Mutating an antibody Fv against a T9SS sorting domain protein

Target, the T9SS type A sorting domain-containing protein from Ignavibacteria: MAQNQTSSELPATMTVSNYPNPFNPTTTISYQLPEKSFVTIKVFDILGNEVATLVNENKSAGYHSVVFDASSTERSRGITSGVYIYTLSANGIVHTKKMLLTK
Starting antibody Fv, heavy chain (H:) then light chain (L:), each numbered sequentially: VH: QVQLVQSGAEVKKPGASVKLSCKASGYISPHDQFHWVRQAPGQSLEWLGWILIGGSRTQYSQKFQDRVTITRDTSARTSYMELSSLRSGDTAVYFCARTSDKPGRNELAYWGKGTLVTVSS VL: DIQMTQSPDSLAVSLGERATINCKSSQSLYYDDDDIDQFAWYQQKPGQPPKVLIYWASFRHSGVPDRFSASGSGTDFTLTISSLQAADVAVYYCHQALDSLYTFGQGTKVEIK

Computed backbone of the complex, before any changes:
């Protein structure tokens, strides 16, 4: 049982969240897909400027995660404490969430 | 820049069907949606439905779901909207529109010039 | 379906004065996990297609002048033109996308007094 993830049931809905929140300097964005999808996950500042693209590829149905590291992205110069916006886009659905960076 | 080129004006009799087209130029991503929106003379905008460019998923307004079919031809970068069982109240300008080419946004950032459909006996 | 109700239906404002347009949606976002509404404002001039002004309820679209601002969340949304100009005479529409359904308000006509 423990050595085999016996739950084969796919998620019924597309969802996204992050933990920890607040975070410093990393958070894990977890998402689930009811079907194979082309997935894009982006991070924006409160002015709407893109600060990162974390996912931009096909993903299988199921459960996924990706790490956002505010200290290591190429666009992370000038990343300061505050509210950031992340989005999940797949299969014609968009989810838009906030997360708080506390440096 | 994305541009949307729509088919020409149509005159139809009640009971007929009309099929309109909308061809996109410029960048297209799997997240982009073609939307159809109509506006009767002097009236408000009325959303009809959308089709996902990167698939076959559609969504329709409840008001029109029995009469509207939205399709696409990805290789031709074109969406089609067919409205059946036309009546005089369907006289309107039919716009196609596209969502923003920036993932995470759903505003209708690009609009065609519209196609006038006139339904008269 | 979601219903979007704008107020007022028409508005006459002197040049250089503030114009305020409200939009109320019939559906609460109470059960929505999202933190930002996919809510937009559009401007439409006669004989033209609509042009987007605002996305994500409060973010100005590229090229939109600073005199346009917007706020709101959930069910109540506001568009403000801080100093009306002649070029701002148009019909303004609110627009909400929730659960893949899209709905326009009935429109607010803005005129110079």
């Amino acid at each position: 049982m423990a050595q085999n993830q016996t739950s084969s049931e796919l998620p019924a809905t597309m969802t996204v969240s992050n933990y920890p929140n607040p975070f410093n300097p990393t958070t894990t964005i977890s998402y689930q897909l009811p079907e194979k999808s082309f997935v894009t996950i982006k991070v924006f500042d409160i002015l709407g400027n893109e600060v990162a693209t974390l996912v931009n590829e096909n993903k299988s149905a199921g459960y996924h995660s990706v790490v956002f590291d505010a200290s290591s992205t190429e666009r992370s110069r000038g990343i300061t404490s505050g509210v950031y916006i992340y989005t999940l886009s797949a299969n014609g659905i968009v989810h838009t969430k906030k997360m708080l960076l506390t440096k | 820049q994305v541009q949307l080129v729509q088919s020409g004006a149509e005159v139809k009799k009640p009971g007929a069907s009309v099929k309109l087209s909308c061809k996109a130029s410029g960048y297209i991503s799997p997240h982009d949606q073609f939307h159809w929106v109509r506006q009767a003379p002097g009236q408000s905008l009325e959303w009809l439905g959308w089709i996902l460019i990167g698939g076959s998923r559609t969504q329709y307004s409840q008001k029109f779901q029995d009469r509207v079919t939205i399709t696409r031809d990805t290789s031709a970068r074109t969406s089609y909207m067919e409205l059946s069982s036309l009546r005089s109240g369907d006289t309107a300008v039919y716009f196609c529109a596209r969502t923003s080419d920036k993932p995470g946004r759903n505003e209708l950032a690009y609009w065609g010039k519209g196609t006038l459909v006139t339904v008269s006996s | 379906d979601i219903q979007m109700t704008q107020s007022p239906d028409s508005l006459a404002v002197s040049l250089g004065e503030r114009a305020t347009i409200n939009c109320k949606s019939s559906q609460s976002l109470y059960y929505d996990d999202d933190d930002i509404d996919q809510f937009a404002w559009y401007q439409q001039k006669p004989g033209q297609p609509p042009k987007v002004l605002i996305y994500w309820a409060s973010f100005r679209h590229s090229g939109v002048p600073d005199r346009f601002s917007a706020s709101g969340s959930g069910t109540d949304f506001t568009l403000t033109i801080s100093s009306l100009q002649a070029a701002d005479v148009a019909v303004y529409y609110c627009h909400q996308a929730l659960d893949s359904l899209y709905t326009f308000g009935q429109g607010t006509k803005v005129e110079i007094k």

Every structure and every effect described here was computed by a prediction model, and none has been tested in the lab.

The first candidate carried the mutations H:P30D, H:R57S and L:F59R, and was predicted to bind far worse than the reference, the starting design. In the reference, H:P30 (CDR-H1) lay against target F38, H:R57 (CDR-H2) hydrogen-bonded to the backbone of target N91 and covered I93, and L:F59 (CDR-L2) sat over I46, L47 and G48. The candidate's placement was too uncertain to compare contacts. One plausible factor is that a charged arginine suits that greasy light-chain patch less well than phenylalanine, but the three mutations cannot be separated.

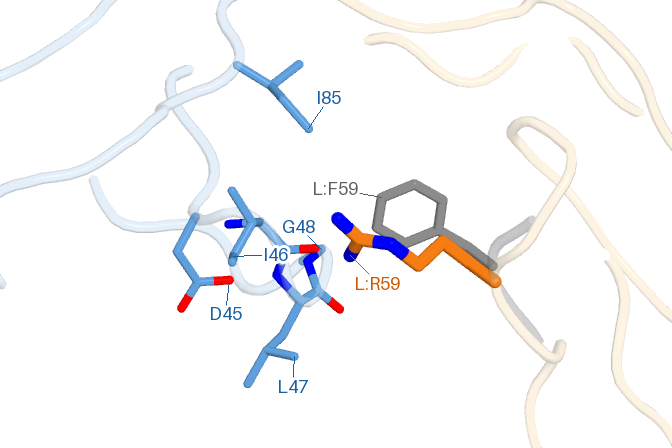
Close-up of L:F59R laid onto the earlier pose, with the old side chain in gray, the new one in orange and target residues D45, I46, L47, G48 and I85 in blue. These views use one predicted model apiece and draw its polar contacts as dashes; some don't hold up in repeat predictions, and the text doesn't count them.

Next came H:L52H, H:R57H and L:D35Y, a combination computed to be unfavorable against the same reference. H:H52 (CDR-H2) still touched target N91 and added G92, while H:H57 swapped its bond to the N91 backbone for one to target E35. L:D35 (CDR-L1) had paired backbone to backbone with T96 and reached K97 and K98; L:Y35 bonded to H95 instead, and neighboring L:D34 lost its own bonds to H95 and T96. Trading an acidic residue for a neutral one beside two lysines may have contributed.

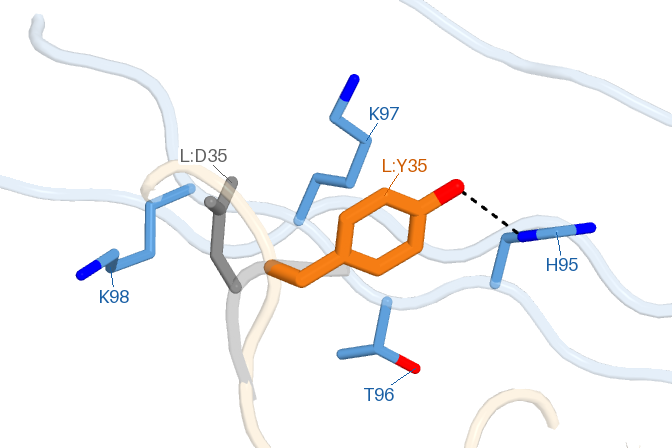
Close-up of L:D35Y near target residues H95, T96, K97 and K98.

The candidate with H:L52T, L:D34S and L:D35E was predicted to be strongly deleterious, so the reference still stood. H:T52 kept only a faint touch on target N91 and G92. L:D34 had hydrogen-bonded to H95 and to the T96 backbone; L:S34 bonded to K97 and K98 instead. L:E35 retained the negative charge but lost the backbone pairing with T96, which L:I36 took over. Charge alone, it seems, did not preserve this arrangement, though the H:L52T change may also have mattered.

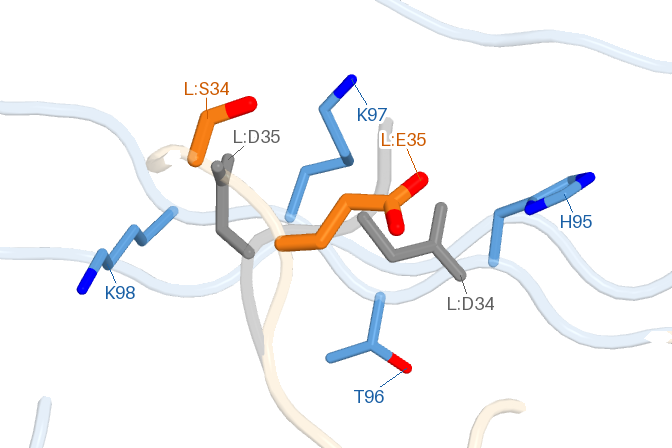
Close-up of L:D34S and L:D35E, with the old binder laid onto the new pose, near target residues H95, T96, K97 and K98.

H:R57Y, L:D34N and L:D35V were tried together and predicted to bind far worse than the starting design. H:Y57 still leaned on target N91 and bonded to E35, but no longer to the N91 backbone. L:N34 shifted its pairing to K98, and L:V35 made only slight contact with T96 and K97. Replacing both aspartates removed two negative charges near a lysine-containing strand, a likely penalty, although contacts elsewhere also moved, including the loss of the H:G104 bond to S89.

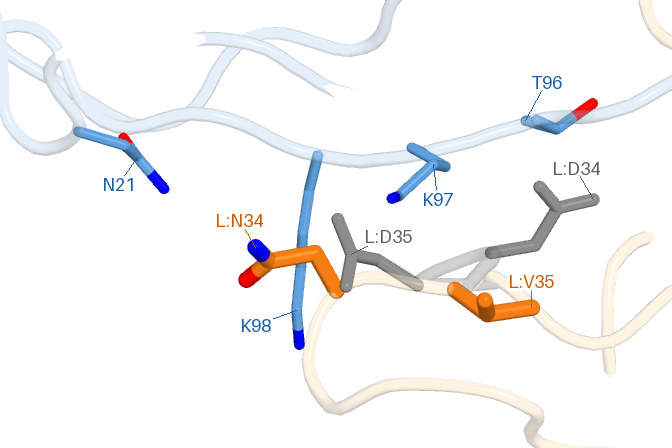
Close-up of L:D34N and L:D35V, with the old binder laid onto the new pose, near target residues N21, T96, K97 and K98.

With H:L52F and L:D35N, the candidate was computed to be far less favorable than the unchanged reference. H:F52 moved from target N91 to G92. L:N35, similar in size to aspartate but uncharged, only grazed T96 and K97, and L:D34 lost its contacts with H95. New salt bridges, from H:R57 to target E35 and from L:D32 to K97, did not offset this in the prediction. The lost charge at L:35 is a possible reason, but H:L52F was present too.

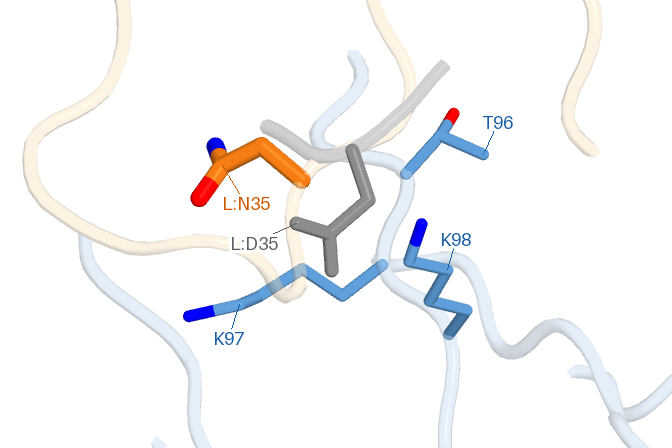
Close-up of L:D35N near target residues T96, K97 and K98.

H:G104L, L:D34R and L:I36W made up the next candidate, which was predicted to be much worse. In the reference, the backbone of H:G104 (CDR-H3) bonded to target S89, L:D34 held H95 and T96, and L:I36 (CDR-L1) nestled against I85, T96 and K98. No reliable arrangement was predicted for the new residues. Arginine at L:34 would bring positive charge toward a strand that already holds lysines, which may have hurt, but the larger side chains at the other two positions are equally open to suspicion.

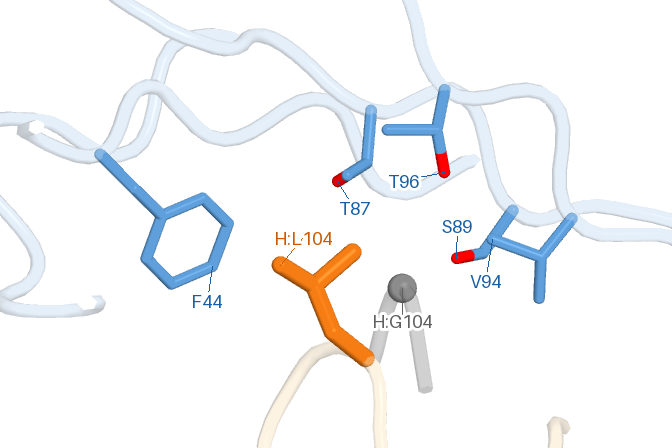
Close-up of H:G104L near target residues F44, T87, S89, V94 and T96.

The pair H:H31N and H:R105P was predicted to be beneficial, and this candidate became the new reference. H:H31 (CDR-H1) had rested on target F38, T40 and S89 and bonded to T40. H:N31 kept the T40 bond and added bonds to the backbones of F38 and S89. H:R105 (CDR-H3) had no steady partner, whereas H:P105 settled against T87 and V94. A compact polar side chain at one site and an uncharged one beside valine both make chemical sense, but the pair was never split.

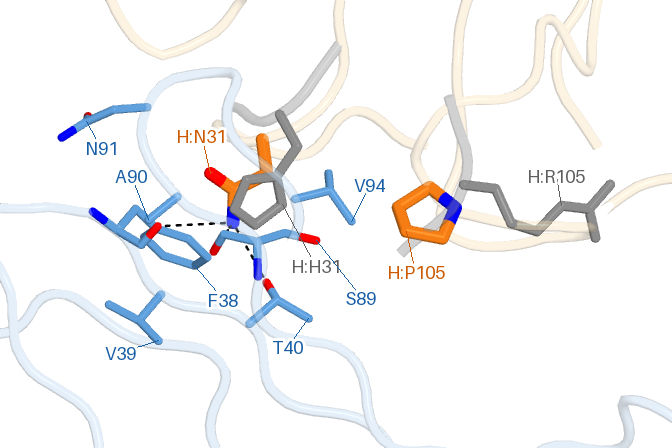
Close-up of H:H31N and H:R105P near target residues F38, V39, T40, S89, A90, N91 and V94.

H:S100G and L:A97S, tested on the new reference, were predicted to be neutral. Neither H:100 (CDR-H3) nor L:97 (CDR-L3) held a steady target contact before or after. The nearby H:D101 lost its close packing with target K42, with no visible cost. Small changes away from the target would be expected to matter little. The reference was kept.

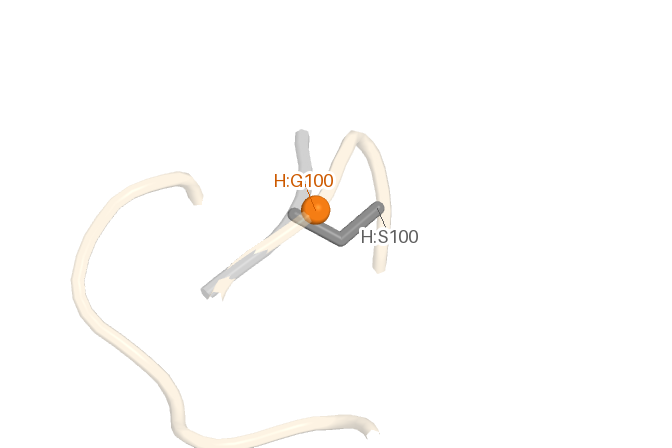
Close-up of H:S100G, where no target residue is near enough to be drawn.

H:P30E and H:D101E gave a candidate predicted to bind about as well as the reference, which stayed in place. H:E30 still lay against target F38. H:E101 (CDR-H3) kept the salt bridge to K42 that H:D101 had made, though not its close packing. Retaining the negative charge opposite that lysine fits the lack of change.

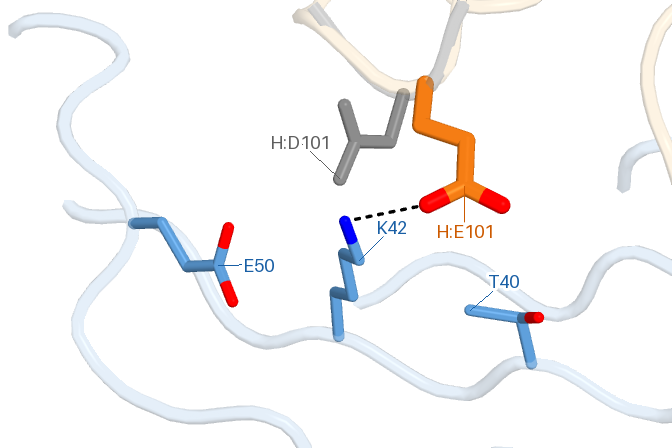
Close-up of H:D101E near target residues T40, K42 and E50.

L:D34F and L:D35N were computed to be neutral together, leaving the reference unchanged. L:F34 dropped the aspartate's bonds to target H95 and T96 and paired with K98 through its backbone. L:N35 touched T96, K97 and K98 only lightly, while L:D33 bonded to K98 through its backbone. The contacts do not explain why so much rearrangement cost so little here.

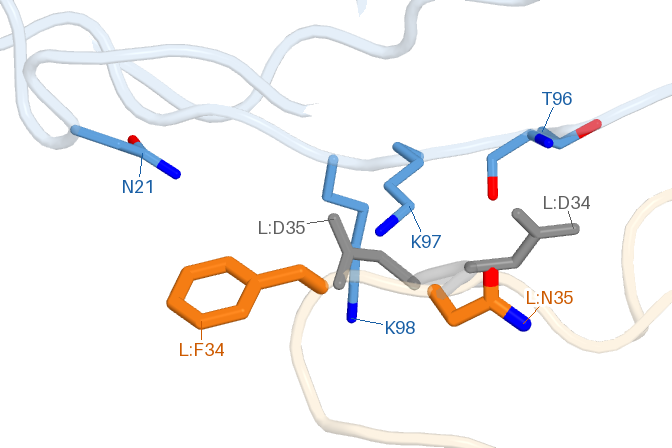
Close-up of L:D34F and L:D35N, with the old binder laid onto the new pose, near target residues N21, T96, K97 and K98.

The trio H:K102G, H:N106Q and L:A57V was predicted to bind better, and it replaced the reference. H:K102 (CDR-H3) had only brushed target E50, and H:G102 only brushed F44. H:Q106 kept the contact with V94 that H:N106 had made, and L:57 (CDR-L2) touched nothing steadily in either form. Around them, H:P103 gained F44 and G48, and the backbone of H:D101 bonded to K42. Glycine's small size may have let the loop sit closer, but no single mutation can take the credit.

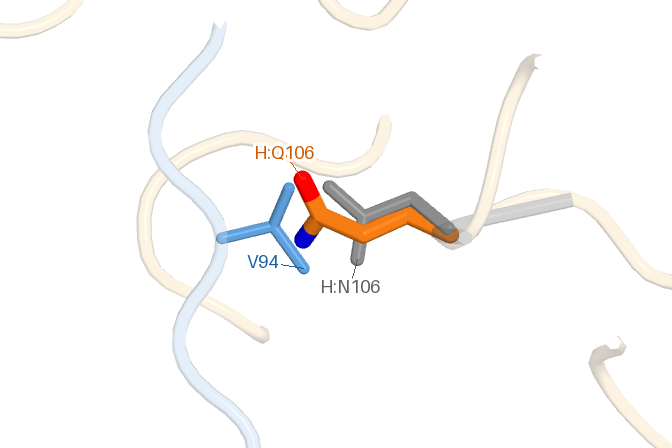
Close-up of H:N106Q near target residue V94.

H:P30F, H:R57E and H:G102W were predicted to be deleterious against this newer reference. H:F30 stayed on target F38. H:E57 touched N91 but lost the arginine's bond to its backbone. H:W102 covered G48, N49 and E50, while H:P103 let go of F44 and H:D101 lost its backbone bond to K42. The bulk of tryptophan may have displaced its neighbors, so that added contact brought no predicted gain.

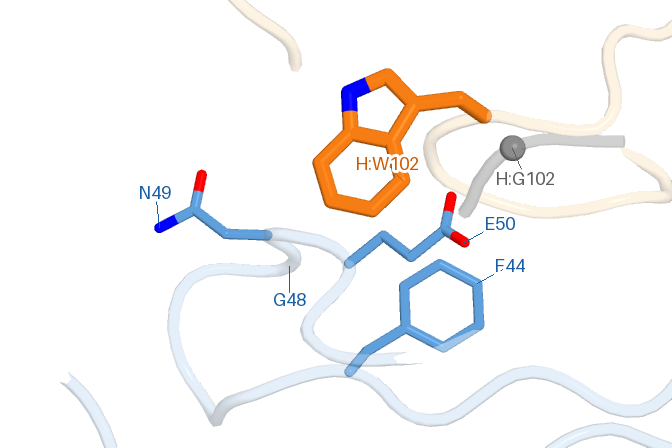
Close-up of H:G102W near target residues F44, G48, N49 and E50.

The candidate with H:P30F, H:R57G and H:P103Y was computed to be far worse, and the reference held. H:F30 again kept target F38. H:G57, with no side chain to offer, barely met N91. H:Y103 left F44 and G48 for T40 and K42, and H:N31 lost its hold on S89. Losing the arginine's reach is one likely cost, with the larger residue at H:103 another candidate cause.

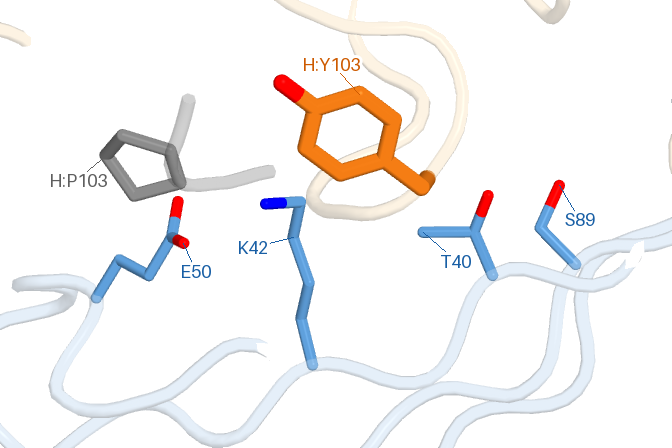
Close-up of H:P103Y, with the old binder laid onto the new pose, near target residues T40, K42, E50 and S89.

L:D33E, L:I36V and L:D37E were predicted to be neutral as a set. L:E33 (CDR-L1) gave up a backbone bond to target K97 and leaned on H95. L:V36 kept T96 and K98 but lost I85, and L:37 had no steady contact either way. These swaps preserve charge or greasy character, which may be why the prediction hardly moved. Nothing was carried forward.

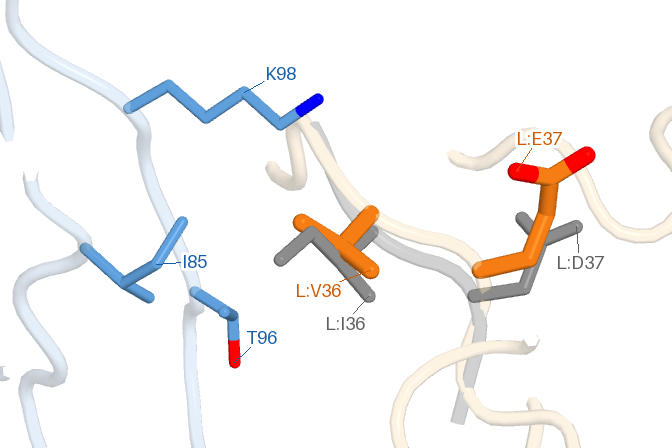
Close-up of L:I36V and L:D37E near target residues I85, T96 and K98.

L:D33E returned with L:H61V, and the candidate was again predicted to bind about the same as the reference, which remained. L:E33 rested on target T15 and H95, while L:61 (CDR-L2) had no steady contact before or after. L:D34 lost its contacts with H95, so the new glutamate may have partly taken its place there.

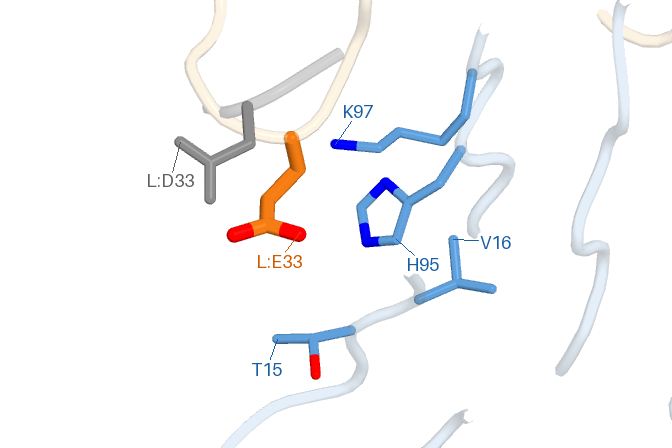
Close-up of L:D33E near target residues T15, V16, H95 and K97.

H:D32H and L:D33E produced another candidate computed to be neutral, and the reference did not change. H:32 (CDR-H1) lacked a steady target partner in both forms. L:E33 again met target H95 instead of bonding to K97. H:D101 lost its salt bridge and backbone bond to K42, a loss that might have been expected to show; the contacts do not say why it did not.

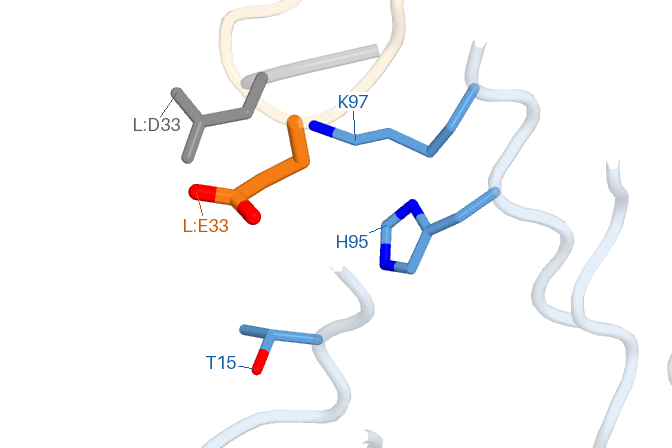
Close-up of L:D33E near target residues T15, H95 and K97.

H:D101Y and L:Y31R were also predicted to be neutral, so neither was adopted. H:Y101 gave up the salt bridge to target K42 but kept the backbone bond and the close contact. L:Y31 (CDR-L1) had lain against H95, and L:R31 found no steady partner, while L:D33 moved onto H95. The contact kept at K42 may have compensated for the missing charge.

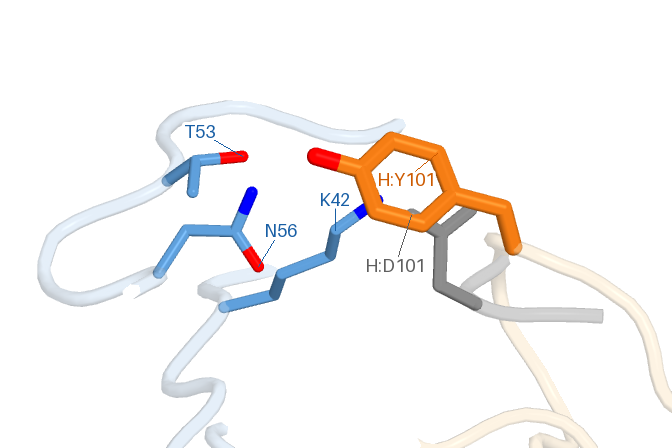
Close-up of H:D101Y near target residues K42, T53 and N56.

H:Y27S and H:N31Y were predicted to be strongly deleterious. H:Y27 (CDR-H1) had only skimmed target N56, and H:S27 lost even that. H:N31 had bonded to T40 and to the backbones of F38 and S89; H:Y31 kept only its contact with F38. The larger tyrosine probably could not replace asparagine's compact polar fit, though H:Y27S may have added to the loss.

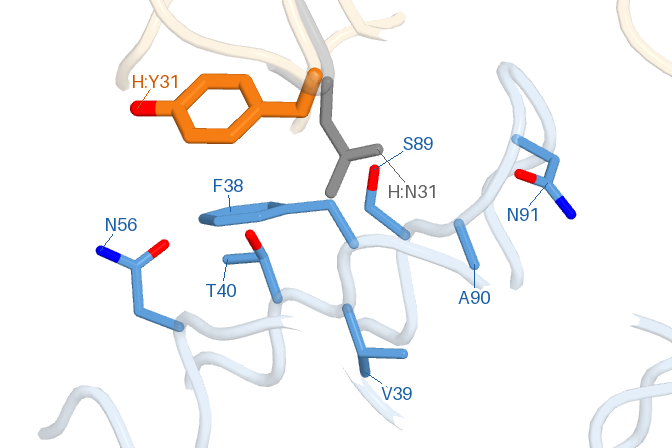
Close-up of H:N31Y near target residues F38, V39, T40, N56, S89, A90 and N91.

The overall best was therefore the candidate combining H:H31N and H:R105P with H:K102G, H:N106Q and L:A57V, predicted to bind far better than the starting design.

Final design: VH: QVQLVQSGAEVKKPGASVKLSCKASGYISPNDQFHWVRQAPGQSLEWLGWILIGGSRTQYSQKFQDRVTITRDTSARTSYMELSSLRSGDTAVYFCARTSDGPGPQELAYWGKGTLVTVSS VL: DIQMTQSPDSLAVSLGERATINCKSSQSLYYDDDDIDQFAWYQQKPGQPPKVLIYWVSFRHSGVPDRFSASGSGTDFTLTISSLQAADVAVYYCHQALDSLYTFGQGTKVEIK

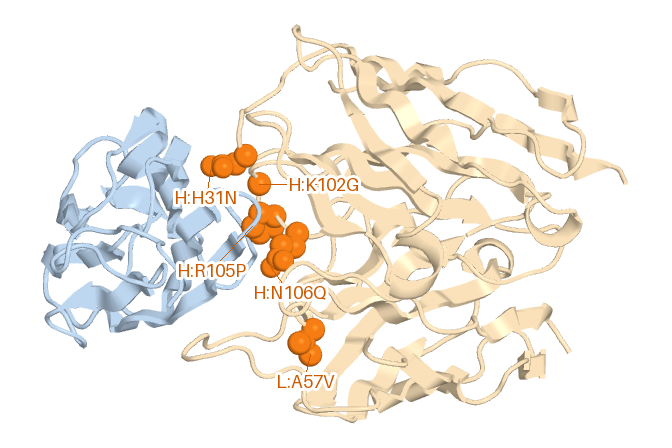
The whole final complex, with the target in pale blue, the binder in pale orange and the side chains that differ from the start as orange spheres.

What does this target want from a binder? The predictions favor a short polar side chain at H:31, where asparagine can reach T40 and the backbones of F38 and S89; tyrosine there appeared only in a losing pair. They favor arginine at H:57, bonded to the N91 backbone: serine, histidine, tyrosine, glutamate and glycine all came in losing candidates, though always with other mutations. Leucine at H:52 has similar, equally unisolated support.

In CDR-H3, the favored loop has small glycine at H:102 and prolines at H:103 and H:105, set against F44, G48, T87 and V94. Tryptophan at H:102 and tyrosine at H:103 are best avoided, with the same caution about mixed mutations. H:101 faces K42 and looks tolerant, since glutamate and tyrosine were both neutral.

On the light chain, aspartates at L:34 and L:35 suit the strand running through H95, T96, K97 and K98. Most replacements came in losing candidates, yet phenylalanine and asparagine together were neutral in a later design, so the preference depends on context. L:33 accepts glutamate, and L:36 accepts valine, while tryptophan there came in a losing trio. L:F59 covers the greasy I46 and L47 patch, where arginine is a poor bet. L:W56 spans F44, I85, T87 and T96 and was never varied, so its importance is only inferred. Above all, more contact did not reliably mean a better prediction: a new side chain also has to leave its neighbors' contacts intact.